The starting design is a minibinder of 75 residues, built from four helices. It lies against its target, a ParB-like nuclease domain-containing protein from Amycolatopsis marina, mainly along its second helix, with smaller contributions from the third and fourth.

Target sequence: MFGRFIRTELNWDAAARSGCHVSTRNCRLRTELGEFHTVWYLGPHGGRAGVNDPSARPLRVREAGAPALLTAERNLVVREFENEFVRAGAPATLELPVYETESGVRILLDGNHRAVAAHRSGLPVDLLIHRLHGPADAAILPDLVHYRG

Starting design: MRDHVRAVLRNPEAKRIVRRFRGKAAVMQLLFRLGFASDALLRRFRRYARRQNRRLRRLLGDPDFDIFAVIDFFN

This is the structural model for those sequences.
Amino acid sequence: MFGRFIRTELNWDAAARSGCHVSTRNCRLRTELGEFHTVWYLGPHGGRAGVNDPSARPLRVREAGAPALLTAERNLVVREFENEFVRAGAPATLELPVYETESGVRILLDGNHRAVAAHRSGLPVDLLIHRLHGPADAAILPDLVHYRG
Amino acid sequence: MRDHVRAVLRNPEAKRIVRRFRGKAAVMQLLFRLGFASDALLRRFRRYARRQNRRLRRLLGDPDFDIFAVIDFFN
């Protein structure tokens, strides 16, 4: 068994039964990275929320980097990766697994801190995106309850 | 464990190796769990992992370094 890389809330059996498939593409657009959704949520009063909170709002990579929106622990980790991307120089290179629906919802299955850090760094990016294509079905990925039609 | 993570963060080349490896490991997990990973692909990934461990042990001066022990921290 590999470690805990892919989001633990993904129902692997449901994904397999639904005929989900994987494709891979390159992307060098920081704006596209910014449009991916993290698995991080904001509550209605501005605090951290979880996927199971029906009033929670999912955060895109482009918005999740605001320090006021992050817990201190998340912000520390994001800042550490941002500093290392800047020190290493352009481009910020990432491989990211993303759940993608037909309607174009794109949710990071791993790499939330790295994605937010790379985006927030302002550096050019070089992305290799591994897309798990599947339906907008919360039985597969509970996050999908937050992406109504 | 944090000492190994800190050692990686202080070494730009080691950090690039770990980040690239984590991305590929996540994809391998995805393919393996969904039944798309062939035996040949899995053998190639294992060889790749052994090569990266050898590189990292040399770079960090730590013969006991294991990339799988640290990659969860390079999210």

The middle of the binder's helix 2 meets the target's N-terminal loop, at Phe2, Phe5 and Ile6. Its later turns cover a largely hydrophobic patch formed by the target's Trp12, Val22 and Leu132, while its earlier turns make salt bridges to the target's Glu95 and Asp110.

All the structures and binding changes described here are computed, and none has been measured. Each step mutates the reference, meaning the best design so far, and is compared with it.

The first step changes methionine 28, isoleucine 71 and aspartate 72 all to tyrosine. Met28 rests against the target's Phe2 and Ile71 against its Phe5, while Asp72 only grazes the same loop. Computed binding goes down, and the starting design remains the reference. The variant has no reliable placement on the target. Three large rings may be too much for the space around this loop, though their effects cannot be separated.

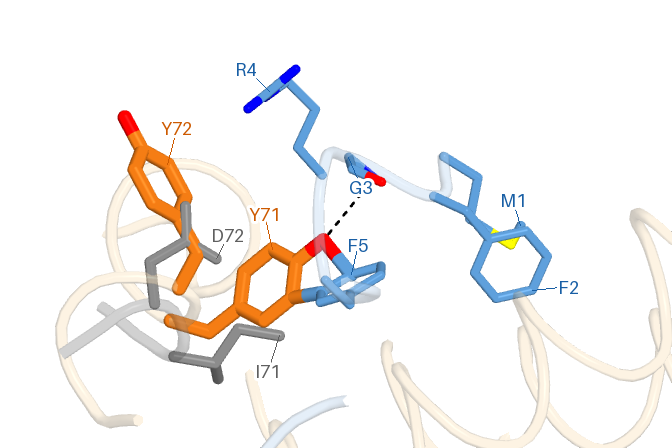
Isoleucine 71 and aspartate 72 to tyrosine beside the target's Met1 to Phe5, with old side chains in gray, new ones in orange and target residues in blue. The close-ups each come from a single predicted structure, whose polar contacts are dashed; the description keeps to bonds found in a majority of the models.

Next comes leucine 34 to arginine, where helix 2 touches the target's Trp12, Ala16 and Leu132. The variant scores far below the reference, and how it would sit is uncertain. The likely trouble is a charge placed among nonpolar groups, which offer little to replace the water that arginine would have to shed.

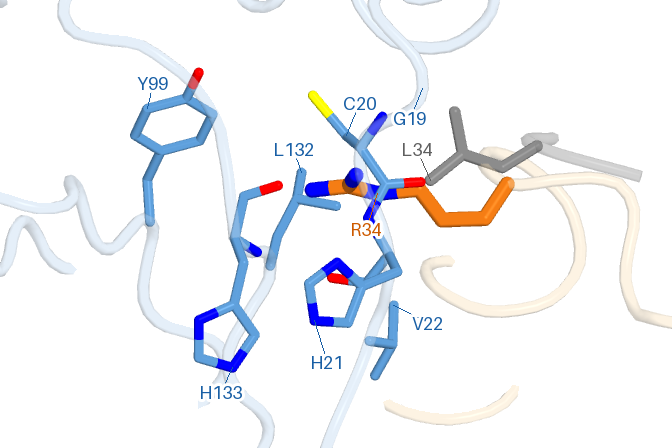
Leucine 34 to arginine, laid onto the earlier design's pose, near the target's Cys20, His21, Val22 and Leu132.

Step three is lysine 15 to arginine. This lysine, early in helix 2, just brushes the target's Glu84. The mutation is predicted to strengthen binding greatly, and the variant becomes the reference. Arg15 forms salt bridges with the target's Glu80 and Glu84, despite having the target's Arg87 nearby. Its broad guanidinium group can probably span the acids in a way that lysine's single amine cannot. Elsewhere, the binder's Leu9, Arg19 and Leu42 gain contacts with the target's Glu80, Arg114 and Phe2, respectively.

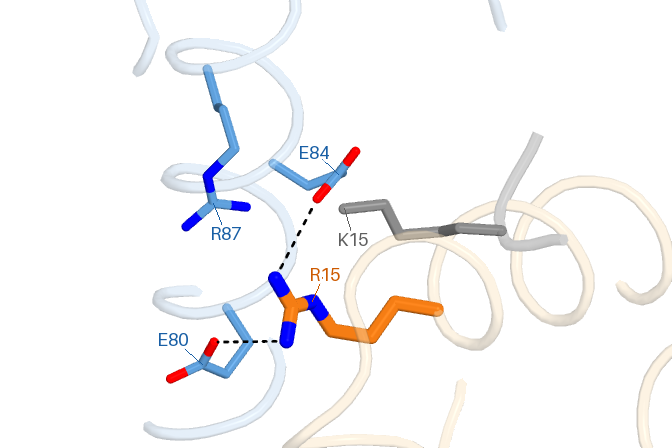
Lysine 15 to arginine with the target's Glu80, Glu84 and Arg87.

The fourth step combines valine 27 to arginine, leucine 30 to threonine and asparagine 75 to histidine. Val27 touches the target's His130, and Leu30 its Trp12 and Val22. Asn75, the binder's C-terminal residue, hydrogen bonds to the target's backbone at Gly111, Asn112 and Arg114. Computed binding goes down sharply, and no convincing complex emerges. Losing hydrophobic surface on helix 2 and disturbing the tail's hydrogen bonds are both plausible causes.

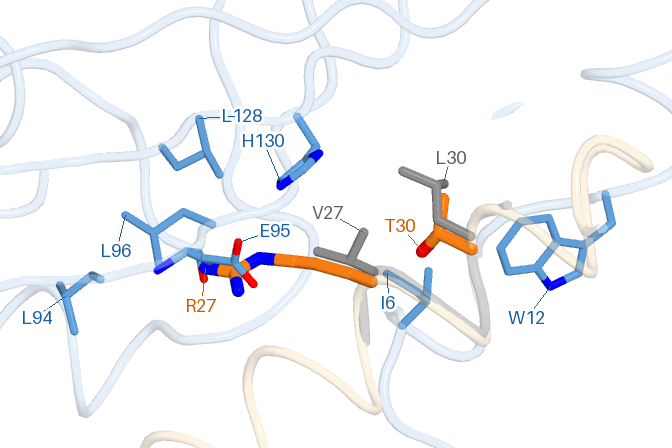
Valine 27 to arginine and leucine 30 to threonine, laid onto the earlier design's pose, near the target's Trp12, Glu95 and His130.

Step five takes aspartate 72 to proline, at a spot in helix 4 that makes only glancing contact with the target's Arg4 and Arg74. This design is predicted to bind much worse and has no dependable pose. Proline lacks a backbone NH and restricts the chain, so it may distort the end of the helix, besides removing a negative charge near two arginines.

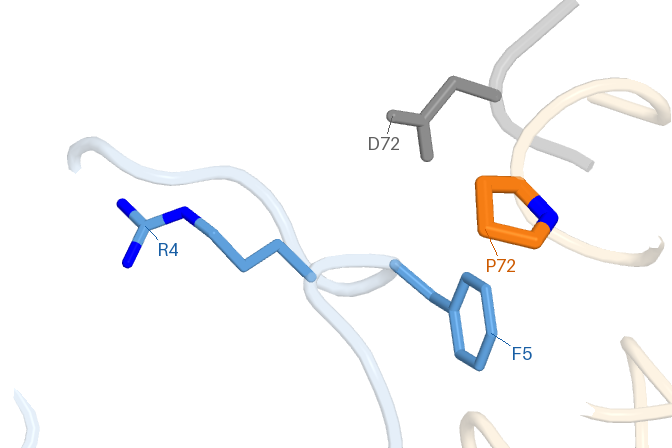
Aspartate 72 to proline beside the target's Arg4 and Phe5.

In step six the mutation is leucine 34 to methionine, with the leucine lying against the target's Trp12 and Leu132. It scores below the reference. Methionine keeps those partners and also reaches the target's Ala15, Cys20 and Val22, but the binder's Asn75 loses touch with the target's His113. The local contacts do not explain the decline, and they show that touching more residues need not improve a prediction.

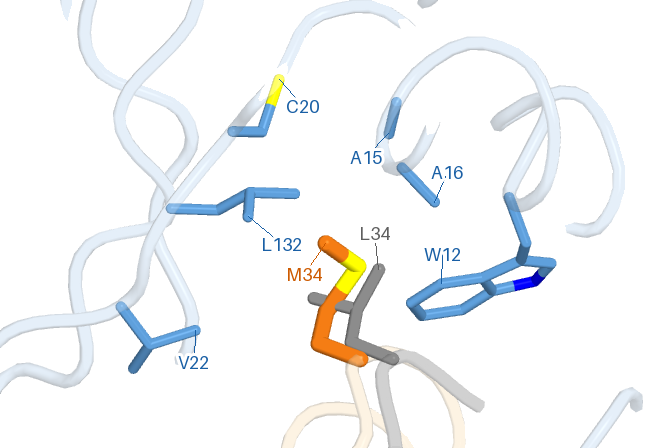
Leucine 34 to methionine among the target's Trp12, Ala15, Cys20, Val22 and Leu132.

Step seven changes arginine 33, which lies along the target's Trp12, to serine. The mutation is predicted to weaken binding substantially. Serine still touches the tryptophan, so no partner has been lost. One possibility is that a long side chain covers the ring better. Serine is also less inclined to form a helix.

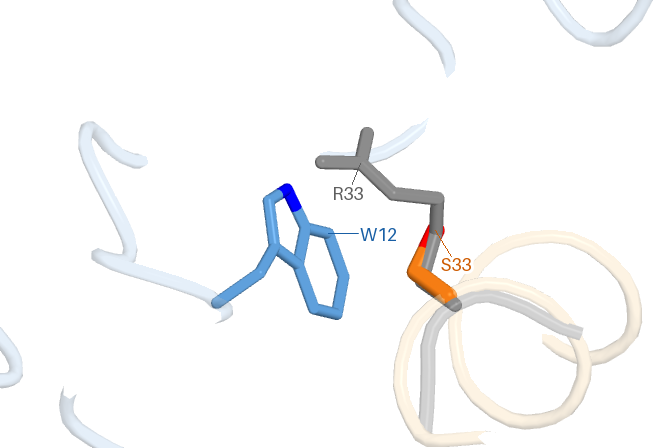
Arginine 33 to serine against the target's Trp12.

The eighth step alters three places on helix 2: alanine 26 to valine, leucine 30 to asparagine and phenylalanine 32 to tyrosine. The original residues contact the target's Asp110, its Trp12 and Val22, and its Phe2, respectively. The result scores far below the reference, with its position on the target unresolved. A polar amide in the hydrophobic patch is a reasonable suspect, as is extra bulk at 26, but neither is isolated here.

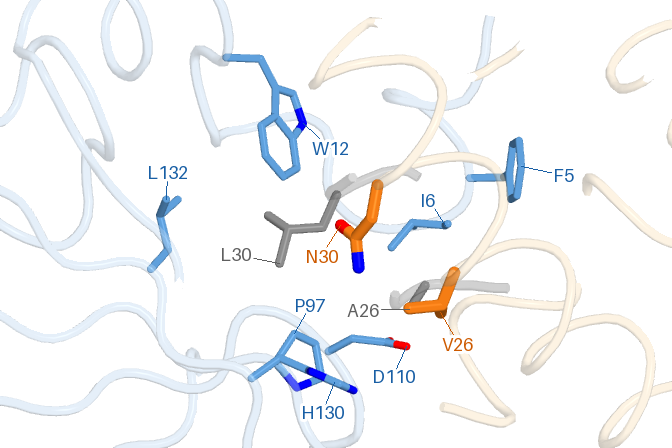
Leucine 30 to asparagine and alanine 26 to valine, with the target's Trp12, Pro97, Asp110 and Leu132.

Step nine is asparagine 75 to aspartate. The asparagine touches the target's His113 and hydrogen bonds to the backbone on either side of it. Computed binding goes down. Aspartate keeps only the bond to the target's Gly111 and brings a negative charge close to its Asp110. The binder's Phe73 also loses its hold on the target's Glu73 and Arg74, and Arg15 loses its bridge to the target's Glu84. A neutral amide, able to donate as well as accept hydrogen bonds, appears to suit this site better.

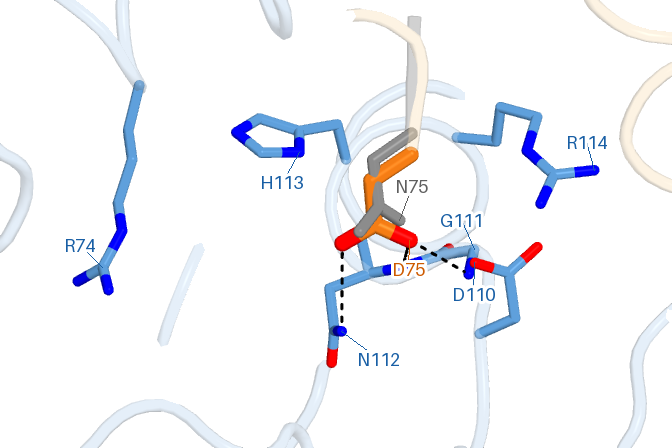
Asparagine 75 to aspartate beside the target's Asp110 to Arg114.

The tenth step takes alanine 25, which sits against the target's Phe5, to serine. The variant is predicted to bind far worse. Ser25 still meets the ring, but contacts shift around it: the binder's Arg22 loses a hydrogen bond to the backbone of that phenylalanine, and Ala26 moves from the target's Asp110 to its Pro97. The fit may be close enough that even a hydroxyl nudges the helix out of place.

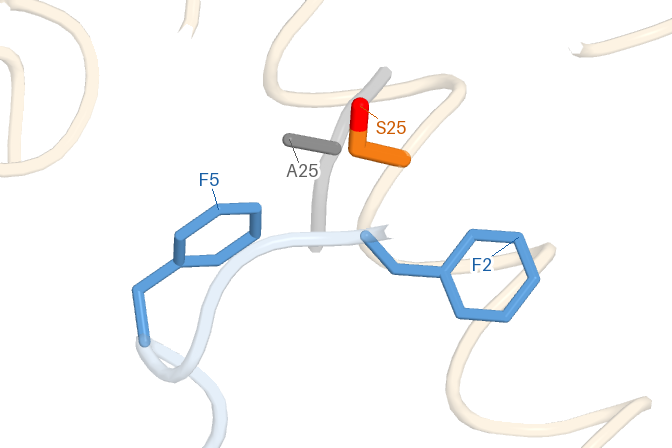
Alanine 25 to serine near the target's Phe2 and Phe5.

Step eleven is arginine 15 to aspartate, at the residue bridging the target's Glu80 and Glu84. Computed binding goes down steeply, and the complex can no longer be modelled with confidence. An acid facing other acids probably turns attraction into repulsion, which fits the earlier preference for arginine here.

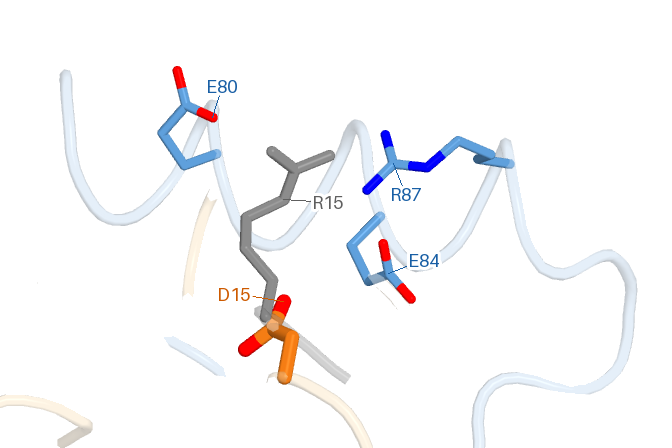
Arginine 15 to aspartate with the target's Glu80, Glu84 and Arg87.

Step twelve brings together valine 27 to isoleucine, phenylalanine 36 to valine and phenylalanine 74 to arginine. These residues touch the target's His130, Val22 and Phe81, respectively. The combination scores below the reference. Ile27 extends to the target's Glu95 and Pro97, but Val36 makes no lasting contact, and Arg74 on the binder meets the target's Val77 instead of Phe81. Giving up both aromatic contacts may outweigh anything the isoleucine adds.

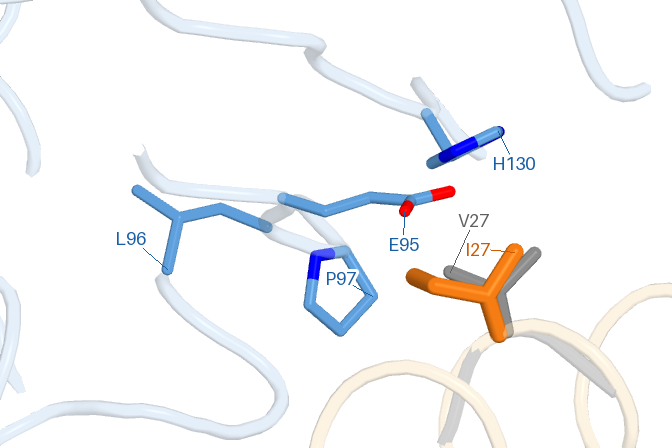
Valine 27 to isoleucine near the target's Glu95, Pro97 and His130.

Step thirteen returns to the binder residue lying along the target's Trp12, with arginine 33 to lysine. Computed binding is essentially unchanged, and the reference keeps its arginine. Lysine contacts the same tryptophan. Set beside the serine result, this suggests that a long side chain matters more here than the guanidinium group itself.

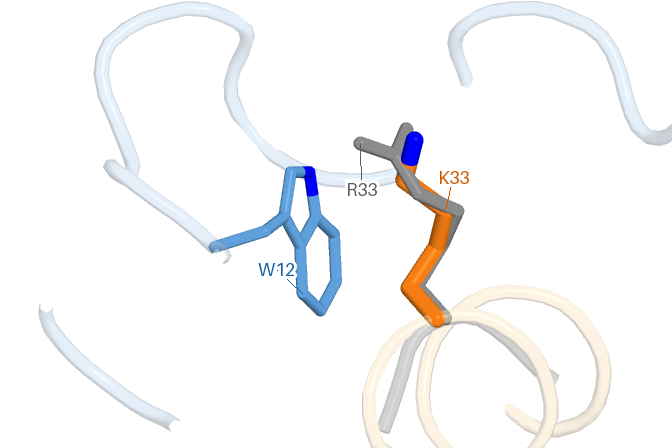
Arginine 33 to lysine against the target's Trp12.

In step fourteen, the mutation is alanine 26 to methionine, where the alanine contacts the target's Asp110. It is predicted to weaken binding severely, leaving no trustworthy pose. Helix 2 probably runs too close to the target here to admit a longer side chain, a reading consistent with the earlier variant that carried valine at this position.

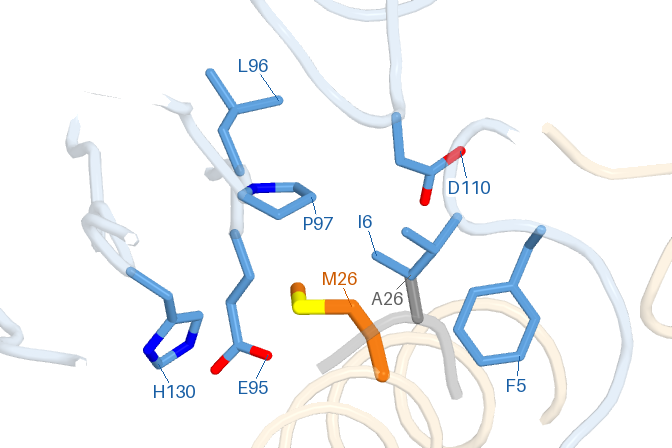
Alanine 26 to methionine among the target's Phe5, Ile6, Pro97 and Asp110.

Step fifteen tries leucine 30 to phenylalanine, replacing a side chain that touches the target's Trp12 and Val22. This design is predicted to bind worse. The ring keeps Val22 and reaches the target's Ile6, Pro97, Leu109, His130 and Leu132, but leaves Trp12. Farther away, the binder's Arg15 loses its bridge to the target's Glu84, while Arg19 gains one to Glu80. The larger group seems to fit only by shifting the rest of the interface.

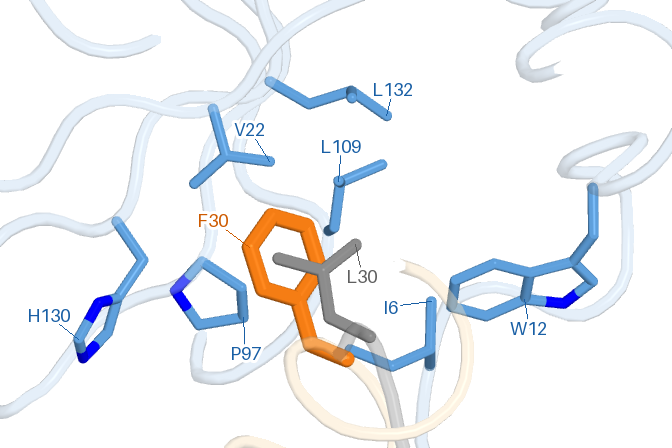
Leucine 30 to phenylalanine among the target's Ile6, Trp12, Val22, Pro97, Leu109, His130 and Leu132.

The sixteenth step combines glutamine 29 to glutamate, arginine 33 to glutamate and leucine 34 to methionine. All three original residues touch the target's Trp12. Gln29 also hydrogen bonds to the target's backbone at Gly3, Phe5 and Ile6, and Leu34 contacts its Leu132. Computed binding goes up, and all three mutations are carried into the new reference.

Glu29 keeps those hydrogen bonds and adds one to the backbone of the target's Arg4, as does the binder's Phe68. A carboxylate is well suited to a loop that offers a row of backbone NH groups. Glu33 stays against Trp12, suggesting that a positive charge is dispensable there, and Met34 adds the target's Cys20 and Val22. Since Met34 alone scored below its reference, the gain probably involves one or both glutamates, but no variant separates them.

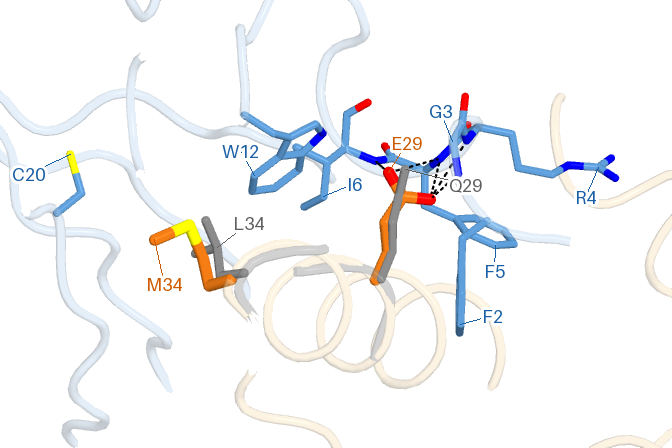
Glutamine 29 to glutamate and leucine 34 to methionine, with the target's Phe2 to Ile6, Trp12 and Cys20.

Step seventeen makes the mutations methionine 28 to alanine, phenylalanine 32 to tyrosine and aspartate 72 to proline. Met28 and Phe32 flank the target's Phe2, and Asp72 now forms a salt bridge with its Arg4. The variant scores below the reference. Ala28 and Tyr32 both still contact Phe2. Pro72 makes a backbone hydrogen bond to the target's Arg74, but the salt bridge is gone, as are the backbone bonds from the binder's Phe68 and Phe73. Proline may again be unsettling helix 4, although the other mutations could contribute.

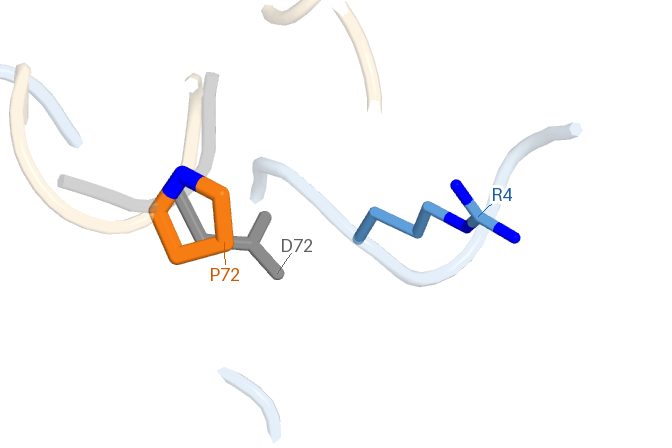
Aspartate 72 to proline beside the target's Arg4.

Step eighteen is phenylalanine 73 to aspartate. This helix 4 residue leans on the target's Glu73 and makes a backbone hydrogen bond to its Arg74. Computed binding goes down by a large margin, and the mutation is not kept. Asp73 holds no consistent contact with the target, probably because it lacks the ring's broad surface and is repelled by the glutamate.

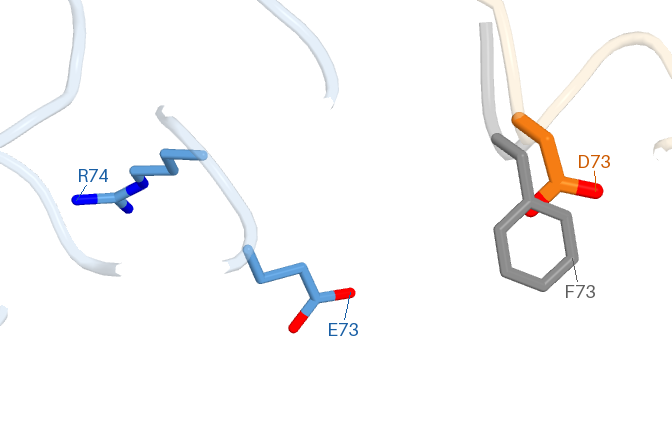
Phenylalanine 73 to aspartate near the target's Glu73 and Arg74.

The best design overall is the one from step sixteen. It carries lysine 15 to arginine, glutamine 29 to glutamate, arginine 33 to glutamate and leucine 34 to methionine. It is predicted to bind far better than the starting design, and its interface is modelled with confidence.

Final design: MRDHVRAVLRNPEARRIVRRFRGKAAVMELLFEMGFASDALLRRFRRYARRQNRRLRRLLGDPDFDIFAVIDFFN

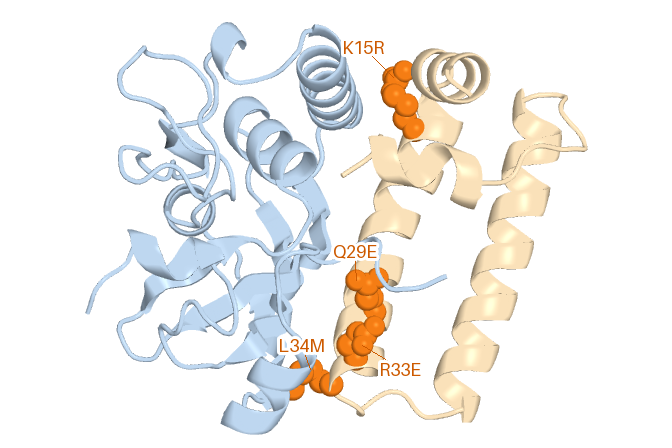
The whole final complex, with the target in pale blue, the binder in pale orange and side chains that differ from the start as orange spheres.

For this target, the predictions favor a closely fitted helix 2 with well-placed charges. The clearest preference is arginine at binder position 15, facing the target's Glu80 and Glu84. Alanine is favored at 25 and 26, and leucine at 30. Position 34 appears to need a nonpolar side chain for the patch around the target's Trp12 and Leu132, while 33 seems to need length more than a particular charge. Glutamate at 29 suits the backbone of the target's N-terminal loop, though its support comes from a combined step. At the binder's C-terminal end, the predictions favor keeping Asp72 near the target's Arg4, an aromatic ring at 73 and asparagine at 75.

They disfavor acids at binder positions 15, 73 and 75, all of which face acidic target residues. They also weigh against added bulk at 25, 26 or 30, arginine at 34, serine at 33 and proline at 72.